# Antibody variants against a HicB-like antitoxin

The target was a bacterial protein containing a HicB-like antitoxin domain.

Target sequence: MLKNLDRVKVVLKNGEDGYILAECPSIPGCRSQGKTRAEAITNIREAAELCLDVRRGEGWPLFEEPHTPIDPRADVIELEL

Starting Fv, with heavy (HC) and light (LC) chains each numbered sequentially: VH: EVQLVQSGAEVKKPGESLKISCKGSGYPFITPNIGWVRQMPGKGLEWMGIILPFIDMSRYSPSFQGQVTISADKSITTAYLQWSSLKASDTAMYYCARPNGAGALGYWGQGTLVTVSS VL: DIVMTQTPLSSPVTLGQPASISCRSSQSLLYGEDTNALSWLQQRPGQPPRLLIYDASNRDSGVPDRFSGSGAGTDFTLKISRVEAEDVGVYYCMQHARLPRTFGGGTKVEIK

Modelled complex:
């Protein structure tokens, strides 16, 4: 493989104020939001980068299994980092 | 309209503490990160570090780790850059900046000139 | 850390003539499938930096079309098709592909 990329699931939800909420269930604490779907995706990529950088620097596992199963009705995408 | 308004110029002596501010307005403050950039007199731009208020997380360039503290107060939509003990080599212009929706630094504060001299 | 190398350090240009600035990164700036996390900033004398180009080739709002960005991976170029007096300043490339973010050393554009 010429490039060694991680793929993560991102869950998107509509917030009560019209914002799009985003989180990576496999990366603890990785959350963001955006005014549009595209902005939320950009912002969650940045949040994931920060979270993974901290975890890498601490020597922690980069990913953990989420405690809660993903809602089957959720808007879910995969994101290459 | 997105605005980043920084605190005014500072003249300090070595060993003194300092906390400068960057107030964001015109956007939901917690959504984007806020970065700090140093420009020493006559020199280029240096990325110091970042805070993402949404998850209350900060990260520093290795050159600045342990040298400064980056923080934010979400209740007044303000980010901070702080020194516990200034050195003469901290004399520089300091900018806050936040990304546009694509991750590039699209919005900049006006700068805070910090002068540290004996 | 990704090292960003700009050339030239100084670019004196006759008014109305083109200018070209090169930025080379020590690692690929491609992230995701096809995004190059490279931007160009302009700093006029006495002013804060201003975003010109993001994602290697996208002009920021209000940036004149005489500015264009190109390149991918590790090699990027900013071009000014016809230099005007207001284009005097220092131009920086910046990467946001990895932490820490890093800037190029800058290229001073001046009228000769």
């Amino acid at each position: 493989m010429l490039k060694n990329l991680d793929r993560v699931k991102v869950v998107l939800k509509n917030g009560e104020d019209g914002y799009i909420l985003a989180e990576c269930p496999s990366i603890p604490g990785c959350r963001s939001q955006g005014k549009t779907r595209a902005e939320a995706i950009t912002n969650i990529r940045e949040a994931a980068e920060l979270c993974l950088d901290v975890r890498r620097g601490e020597g922690w596992p980069l990913f953990e299994e989420p405690h809660t199963p993903i809602d089957p009705r959720a808007d879910v995408i995969e994101l290459e980092l | 309209e997105v605005q980043l308004v920084q605190s005014g110029a500072e003249v300090k002596k070595p060993g003194e503490s300092l906390k400068i501010s960057c107030k964001g307005s015109g956007y939901p403050f917690i959504t984007p990160n806020i970065g700090w950039v140093r420009q020493m007199p006559g020199k280029g731009l240096e990325w110091m570090g970042i805070i993402l208020p949404f998850i209350d997380m900060s990260r520093y360039s290795p050159s600045f780790q342990g040298q400064v503290t980056i923080s934010a107060d979400k209740s007044i939509t303000t980010a901070y850059l702080q020194w516990s003990s200034l050195k003469a080599s901290d004399t520089a212009m300091y900018y806050c900046a936040r990304p546009n929706g694509a991750g590039a630094l699209g919005y900049w504060g006006q700068g805070t000139l910090v002068t540290v001299s004996s | 850390d990704i090292v960003m190398t700009q050339t030239p350090l100084s670019s004196p240009v006759t008014l109305g003539q083109p200018a070209s600035i090169s930025c080379r990164s020590s690692q690929s700036l491609l992230y995701g499938e096809d995004t190059n996390a490279l931007s160009w900033l302009q700093q006029r004398p006495g002013q804060p930096p201003r975003l010109l180009i993001y994602d290697a080739s996208n002009r920021d709002s209000g940036v004149p079309d005489r500015f264009s960005g190109s390149g991918a991976g590790t090699d990027f170029t900013l071009k000014i098709s016809r230099v005007e007096a207001e284009d005097v300043g220092v131009y920086y490339c910046m990467q946001h592909a990895r932490l820490p973010r890093t800037f190029g050393g800058g290229t001073k554009v001046e009228i000769k």

All structures and effects on binding described here were predicted by computer rather than measured.

## HC N33L

HC N33, in CDR-H1, formed a hydrogen bond with target E46. With leucine in its place, the variant ranked lower than the starting design, and its binding pose was uncertain. Leucine is about the size of asparagine but has no polar group, so it probably left the target's carboxylate without a partner.

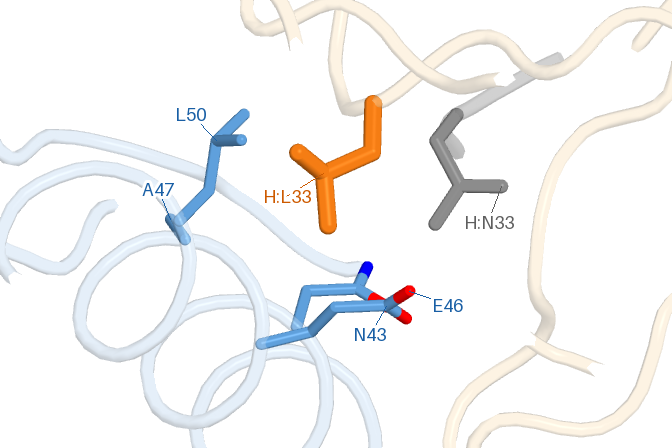
HC N33L with target N43, E46, A47 and L50, showing the old side chain in gray, the new one in orange and target residues in blue. The close-ups each come from a single predicted structure, whose polar contacts are dashed; the text follows the consensus of the predictions, so the two can differ.

## LC R101G

Glycine replaced LC R101, a CDR-L3 residue that made a salt bridge with target E49. This variant ranked below the start and could not be placed reliably on the target. Loss of the charge pair was the likely cause, although glycine may also have loosened the loop.

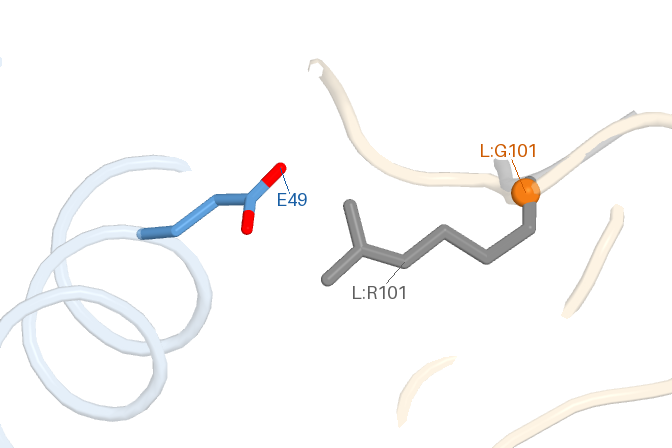
LC R101G, laid onto the earlier design's pose, with target E49.

## HC I55P

HC I55 in CDR-H2, which only grazed target G29, R31 and C51, was changed to proline. The result was a lower rank than the start, with no dependable model of the complex. Such light contacts explained little. Proline restricts the backbone and lacks an amide hydrogen, so it may have distorted the loop carrying HC L52, F54 and M57.

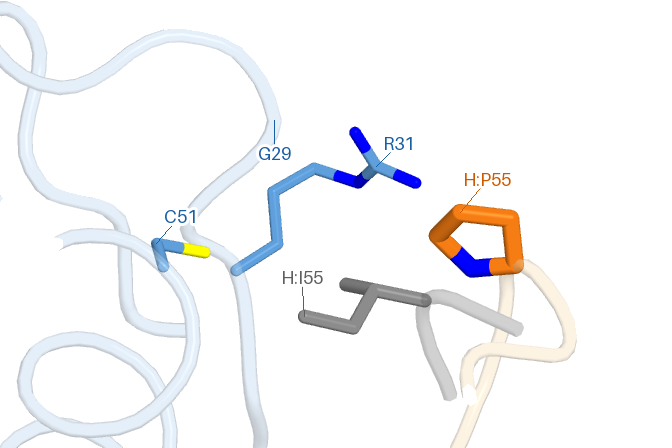
HC I55P, superimposed on the earlier design's pose, with target G29, R31 and C51.

## HC M57L

In the same loop, HC M57 lay against L50, C51 and V54 on a target helix. Changing it to leucine ranked lower than the start and left the pose in doubt. Both residues are hydrophobic, which suggested that shape mattered: a flexible, unbranched methionine can follow a surface that the shorter, branched leucine may not fit.

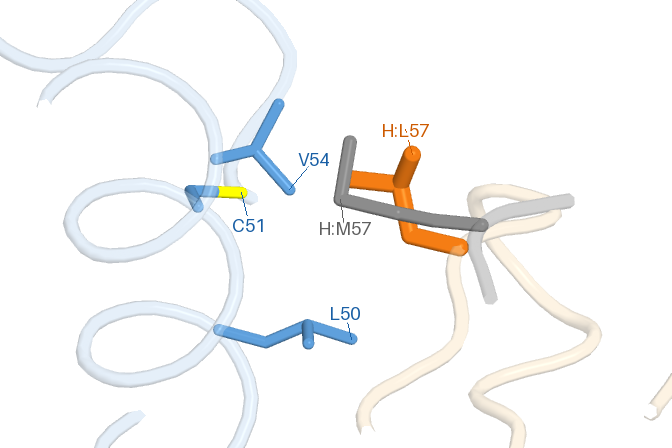
HC M57L beside target L50, C51 and V54.

## LC R98Y

LC R98 in CDR-L3 had only marginal contact with target E49 and was exchanged for tyrosine. The variant ranked lower, so the start remained the running best. Its new contacts could not be assigned with confidence. A positive charge near the acidic target helix may have helped even without a salt bridge.

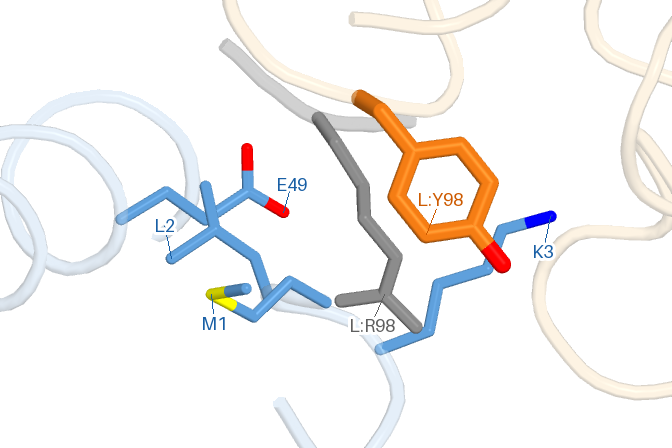
LC R98Y with target M1, L2, K3 and E49.

## HC N33R

Arginine was put in place of HC N33, the hydrogen-bond partner of target E46. It ranked below the start, and no trustworthy pose emerged. Although arginine can pair with glutamate, it was probably too long for this spot. Taken with the leucine variant, this suggested a need for a side chain both compact and polar.

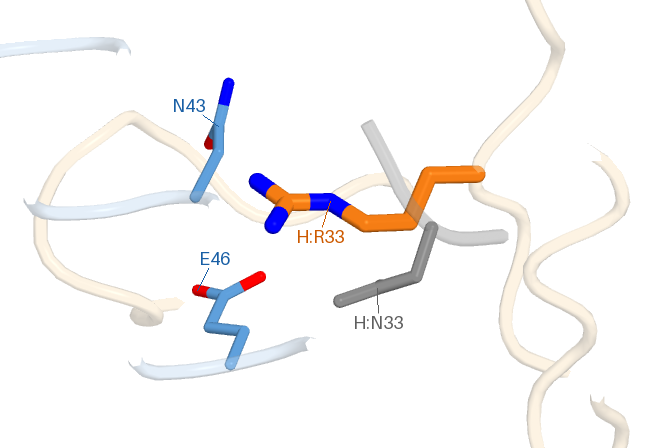
HC N33R, overlaid on the earlier design's pose, with target N43 and E46.

## LC A37L

LC A37 in CDR-L1 had no consistent contact with the target and was enlarged to leucine. This variant ranked higher than the start and became the running best.

The leucine just reached target R45. Elsewhere, HC R59 gained a hydrogen bond to the backbone of target D53 and contact with target V54, while LC Y31 gained a hydrogen bond to the backbone of target E80. Since its own contact was so light, the leucine may have acted indirectly, filling space and settling the loops against the target.

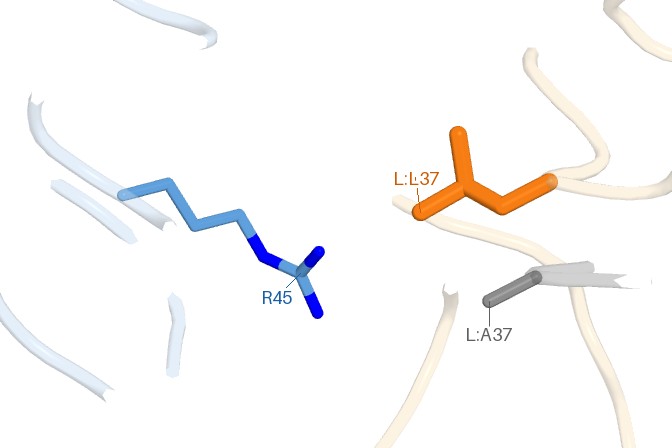
LC A37L near target R45.

## HC P32Y

Tyrosine replaced HC P32, a CDR-H1 residue with no regular partner on the target. The variant ranked above the running best, and the change was carried forward with LC A37L. The new side chain formed a hydrogen bond with target E39. Its length and hydroxyl group probably let it reach an acid that proline could not, though freeing the backbone may also have contributed.

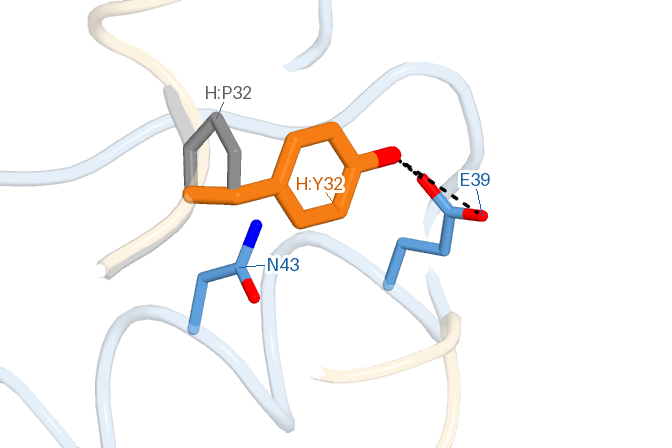
HC P32Y with target E39 and N43.

## HC G101Y

HC G101 in CDR-H3 made a backbone hydrogen bond to target T42. With tyrosine here, the design ranked far lower than the running best.

The backbone bond survived, the ring rested against target E39, and LC R101 gained a salt bridge with target E46. The contacts therefore did not explain the drop. The loop may have needed glycine's small size or backbone freedom.

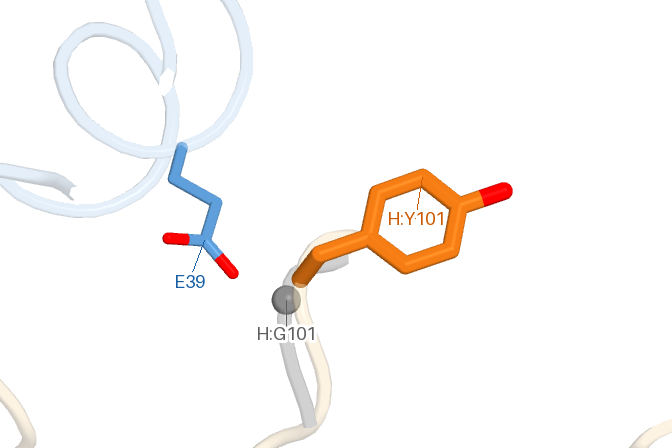
HC G101Y next to target E39.

## LC R101S

LC R101, still paired with target E49 in the running best, was changed to serine. The variant ranked far lower, and its placement on the target was unreliable. Serine is polar and less flexible than glycine, yet neither substituted for arginine. The simplest inference was that this position needed a long, positively charged side chain.

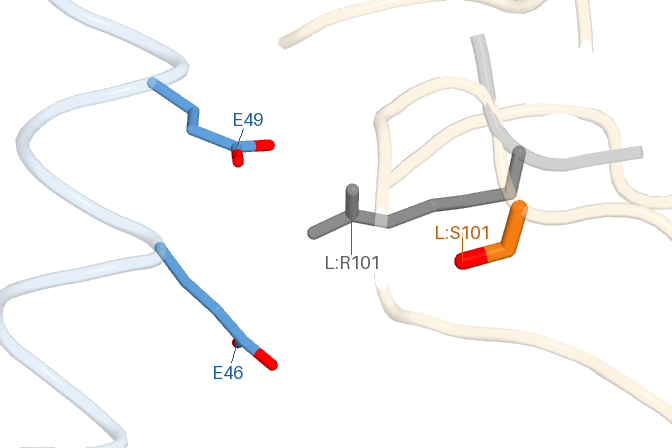
LC R101S with target E46 and E49.

## HC T31L

HC T31 in CDR-H1 sat against target Q33 and hydrogen-bonded to it, while its backbone bonded to target N43. Leucine at this position ranked far below the running best and gave no well-defined complex. It lacks threonine's hydroxyl, and its extra bulk may have pushed the loop away from both polar partners.

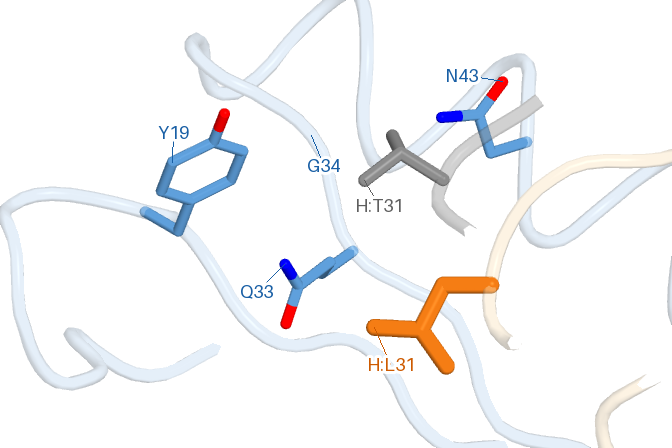
HC T31L among target Y19, Q33, G34 and N43.

## HC A102S

Serine replaced HC A102, which brushed target T42 from CDR-H3. The variant ranked lower, leaving the running best unchanged. Serine made the same faint contact, so the contacts offered no explanation. Possibly its hydroxyl lost access to water without gaining a partner.

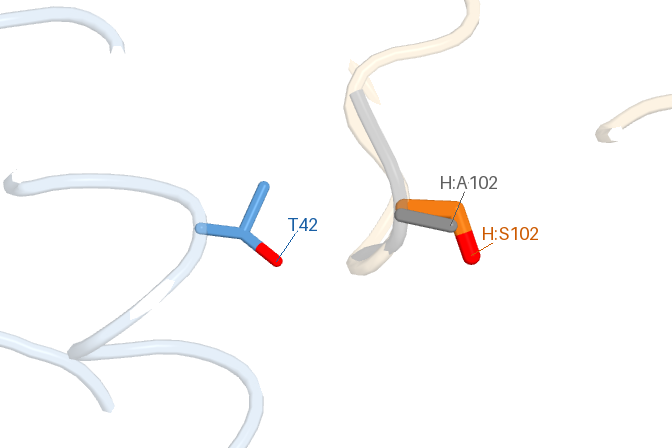
HC A102S beside target T42.

## HC Y32R

HC Y32, hydrogen-bonded to target E39, was changed to arginine. This variant ranked far lower than the running best, and the tyrosine was kept. The pose was too uncertain to show any new salt bridge. An opposite charge was evidently not enough; the rigid ring may have positioned a hydrogen-bond donor better than arginine's flexible chain.

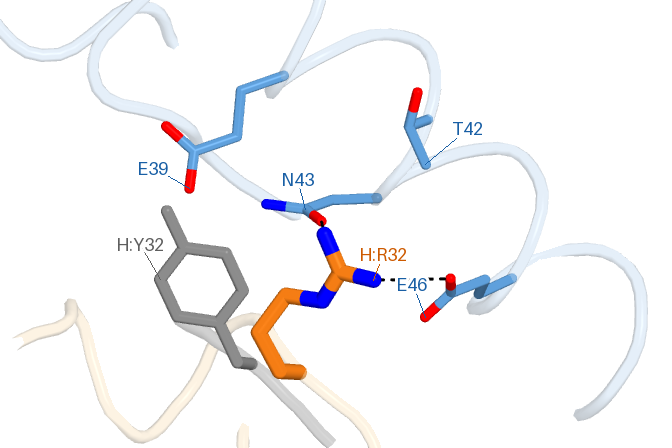
HC Y32R with target E39, T42, N43 and E46.

## HC P28S

HC P28 in CDR-H1 rested against Y19 on a target strand. The serine variant ranked higher and became the running best, retaining LC A37L and HC P32Y.

Serine kept the contact with target Y19, while the backbone hydrogen bond from HC G101 to target T42 was lost. These contacts did not account for the gain. Removing proline may have let CDR-H1 adopt a more comfortable shape.

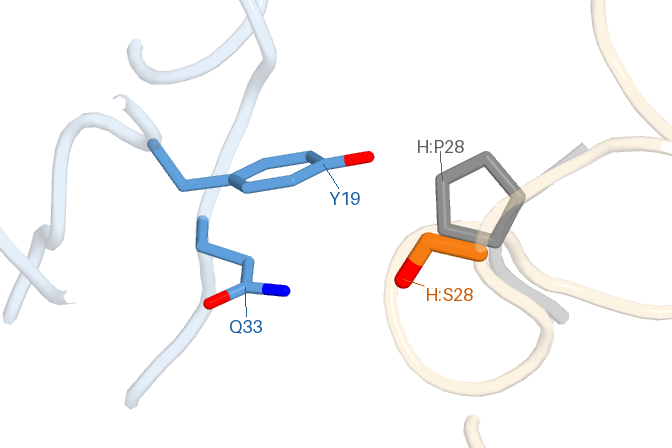
HC P28S near target Y19 and Q33.

## HC P99T

HC P99 in CDR-H3, which had no persistent target contact, was changed to threonine. The variant ranked above the running best and replaced it. Threonine made slight contact with target E46, and the bond from the HC G101 backbone to target T42 returned. The benefit probably came more from repositioning the loop than from the new side chain's own contact.

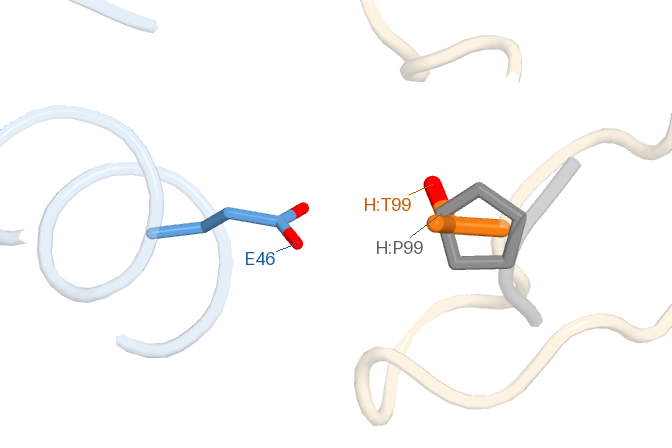
HC P99T with target E46.

## The design with LC A37L and HC P28S, P32Y and P99T

The overall best design carried these four changes. It ranked far higher than the start, and its interface was predicted with confidence.

Final sequence: VH: EVQLVQSGAEVKKPGESLKISCKGSGYSFITYNIGWVRQMPGKGLEWMGIILPFIDMSRYSPSFQGQVTISADKSITTAYLQWSSLKASDTAMYYCARTNGAGALGYWGQGTLVTVSS VL: DIVMTQTPLSSPVTLGQPASISCRSSQSLLYGEDTNLLSWLQQRPGQPPRLLIYDASNRDSGVPDRFSGSGAGTDFTLKISRVEAEDVGVYYCMQHARLPRTFGGGTKVEIK

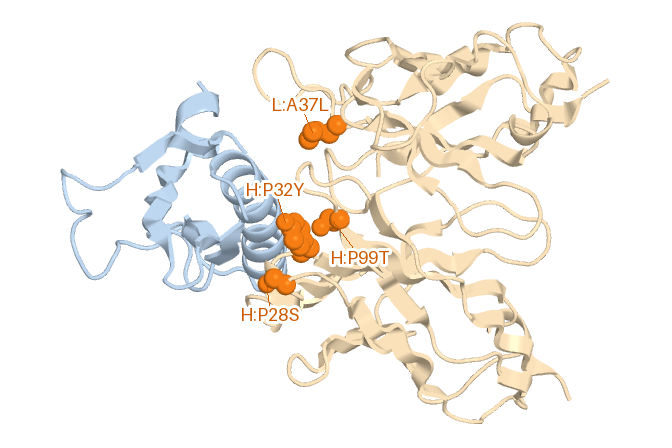
The whole final complex, with the target in pale blue, the binder in pale orange and side chains that differ from the start as orange spheres.

## What this target wanted from a binder

The predictions favored well-fitted partners for the target's acidic helical face: tyrosine at HC 32 for E39, a compact asparagine at HC 33 for E46, and arginine at LC 101 for E46 and E49. They also preferred threonine at HC 31, against target Q33, and arginine over tyrosine at LC 98. HC R59 paired with target D53, but was never varied.

The hydrophobic patch around target L50 was covered by HC I50, L52 and M57, with methionine preferred to leucine at the last of these. HC F54 lay along target R31 to Q33, and LC Y31 met target R45 and E80, although neither aromatic position was tested.

Around these contacts, the predictions favored leucine at LC 37, serine at HC 28 and threonine at HC 99. They disfavored proline at HC 28, 32, 55 and 99, bulk at HC 101, serine at HC 102, leucine in place of the polar HC 31 or 33, and loss of the charge at LC 101. Arginine at HC 32 or 33 also ranked lower despite the nearby acids, suggesting that charge helped predicted binding only where the side chain fitted.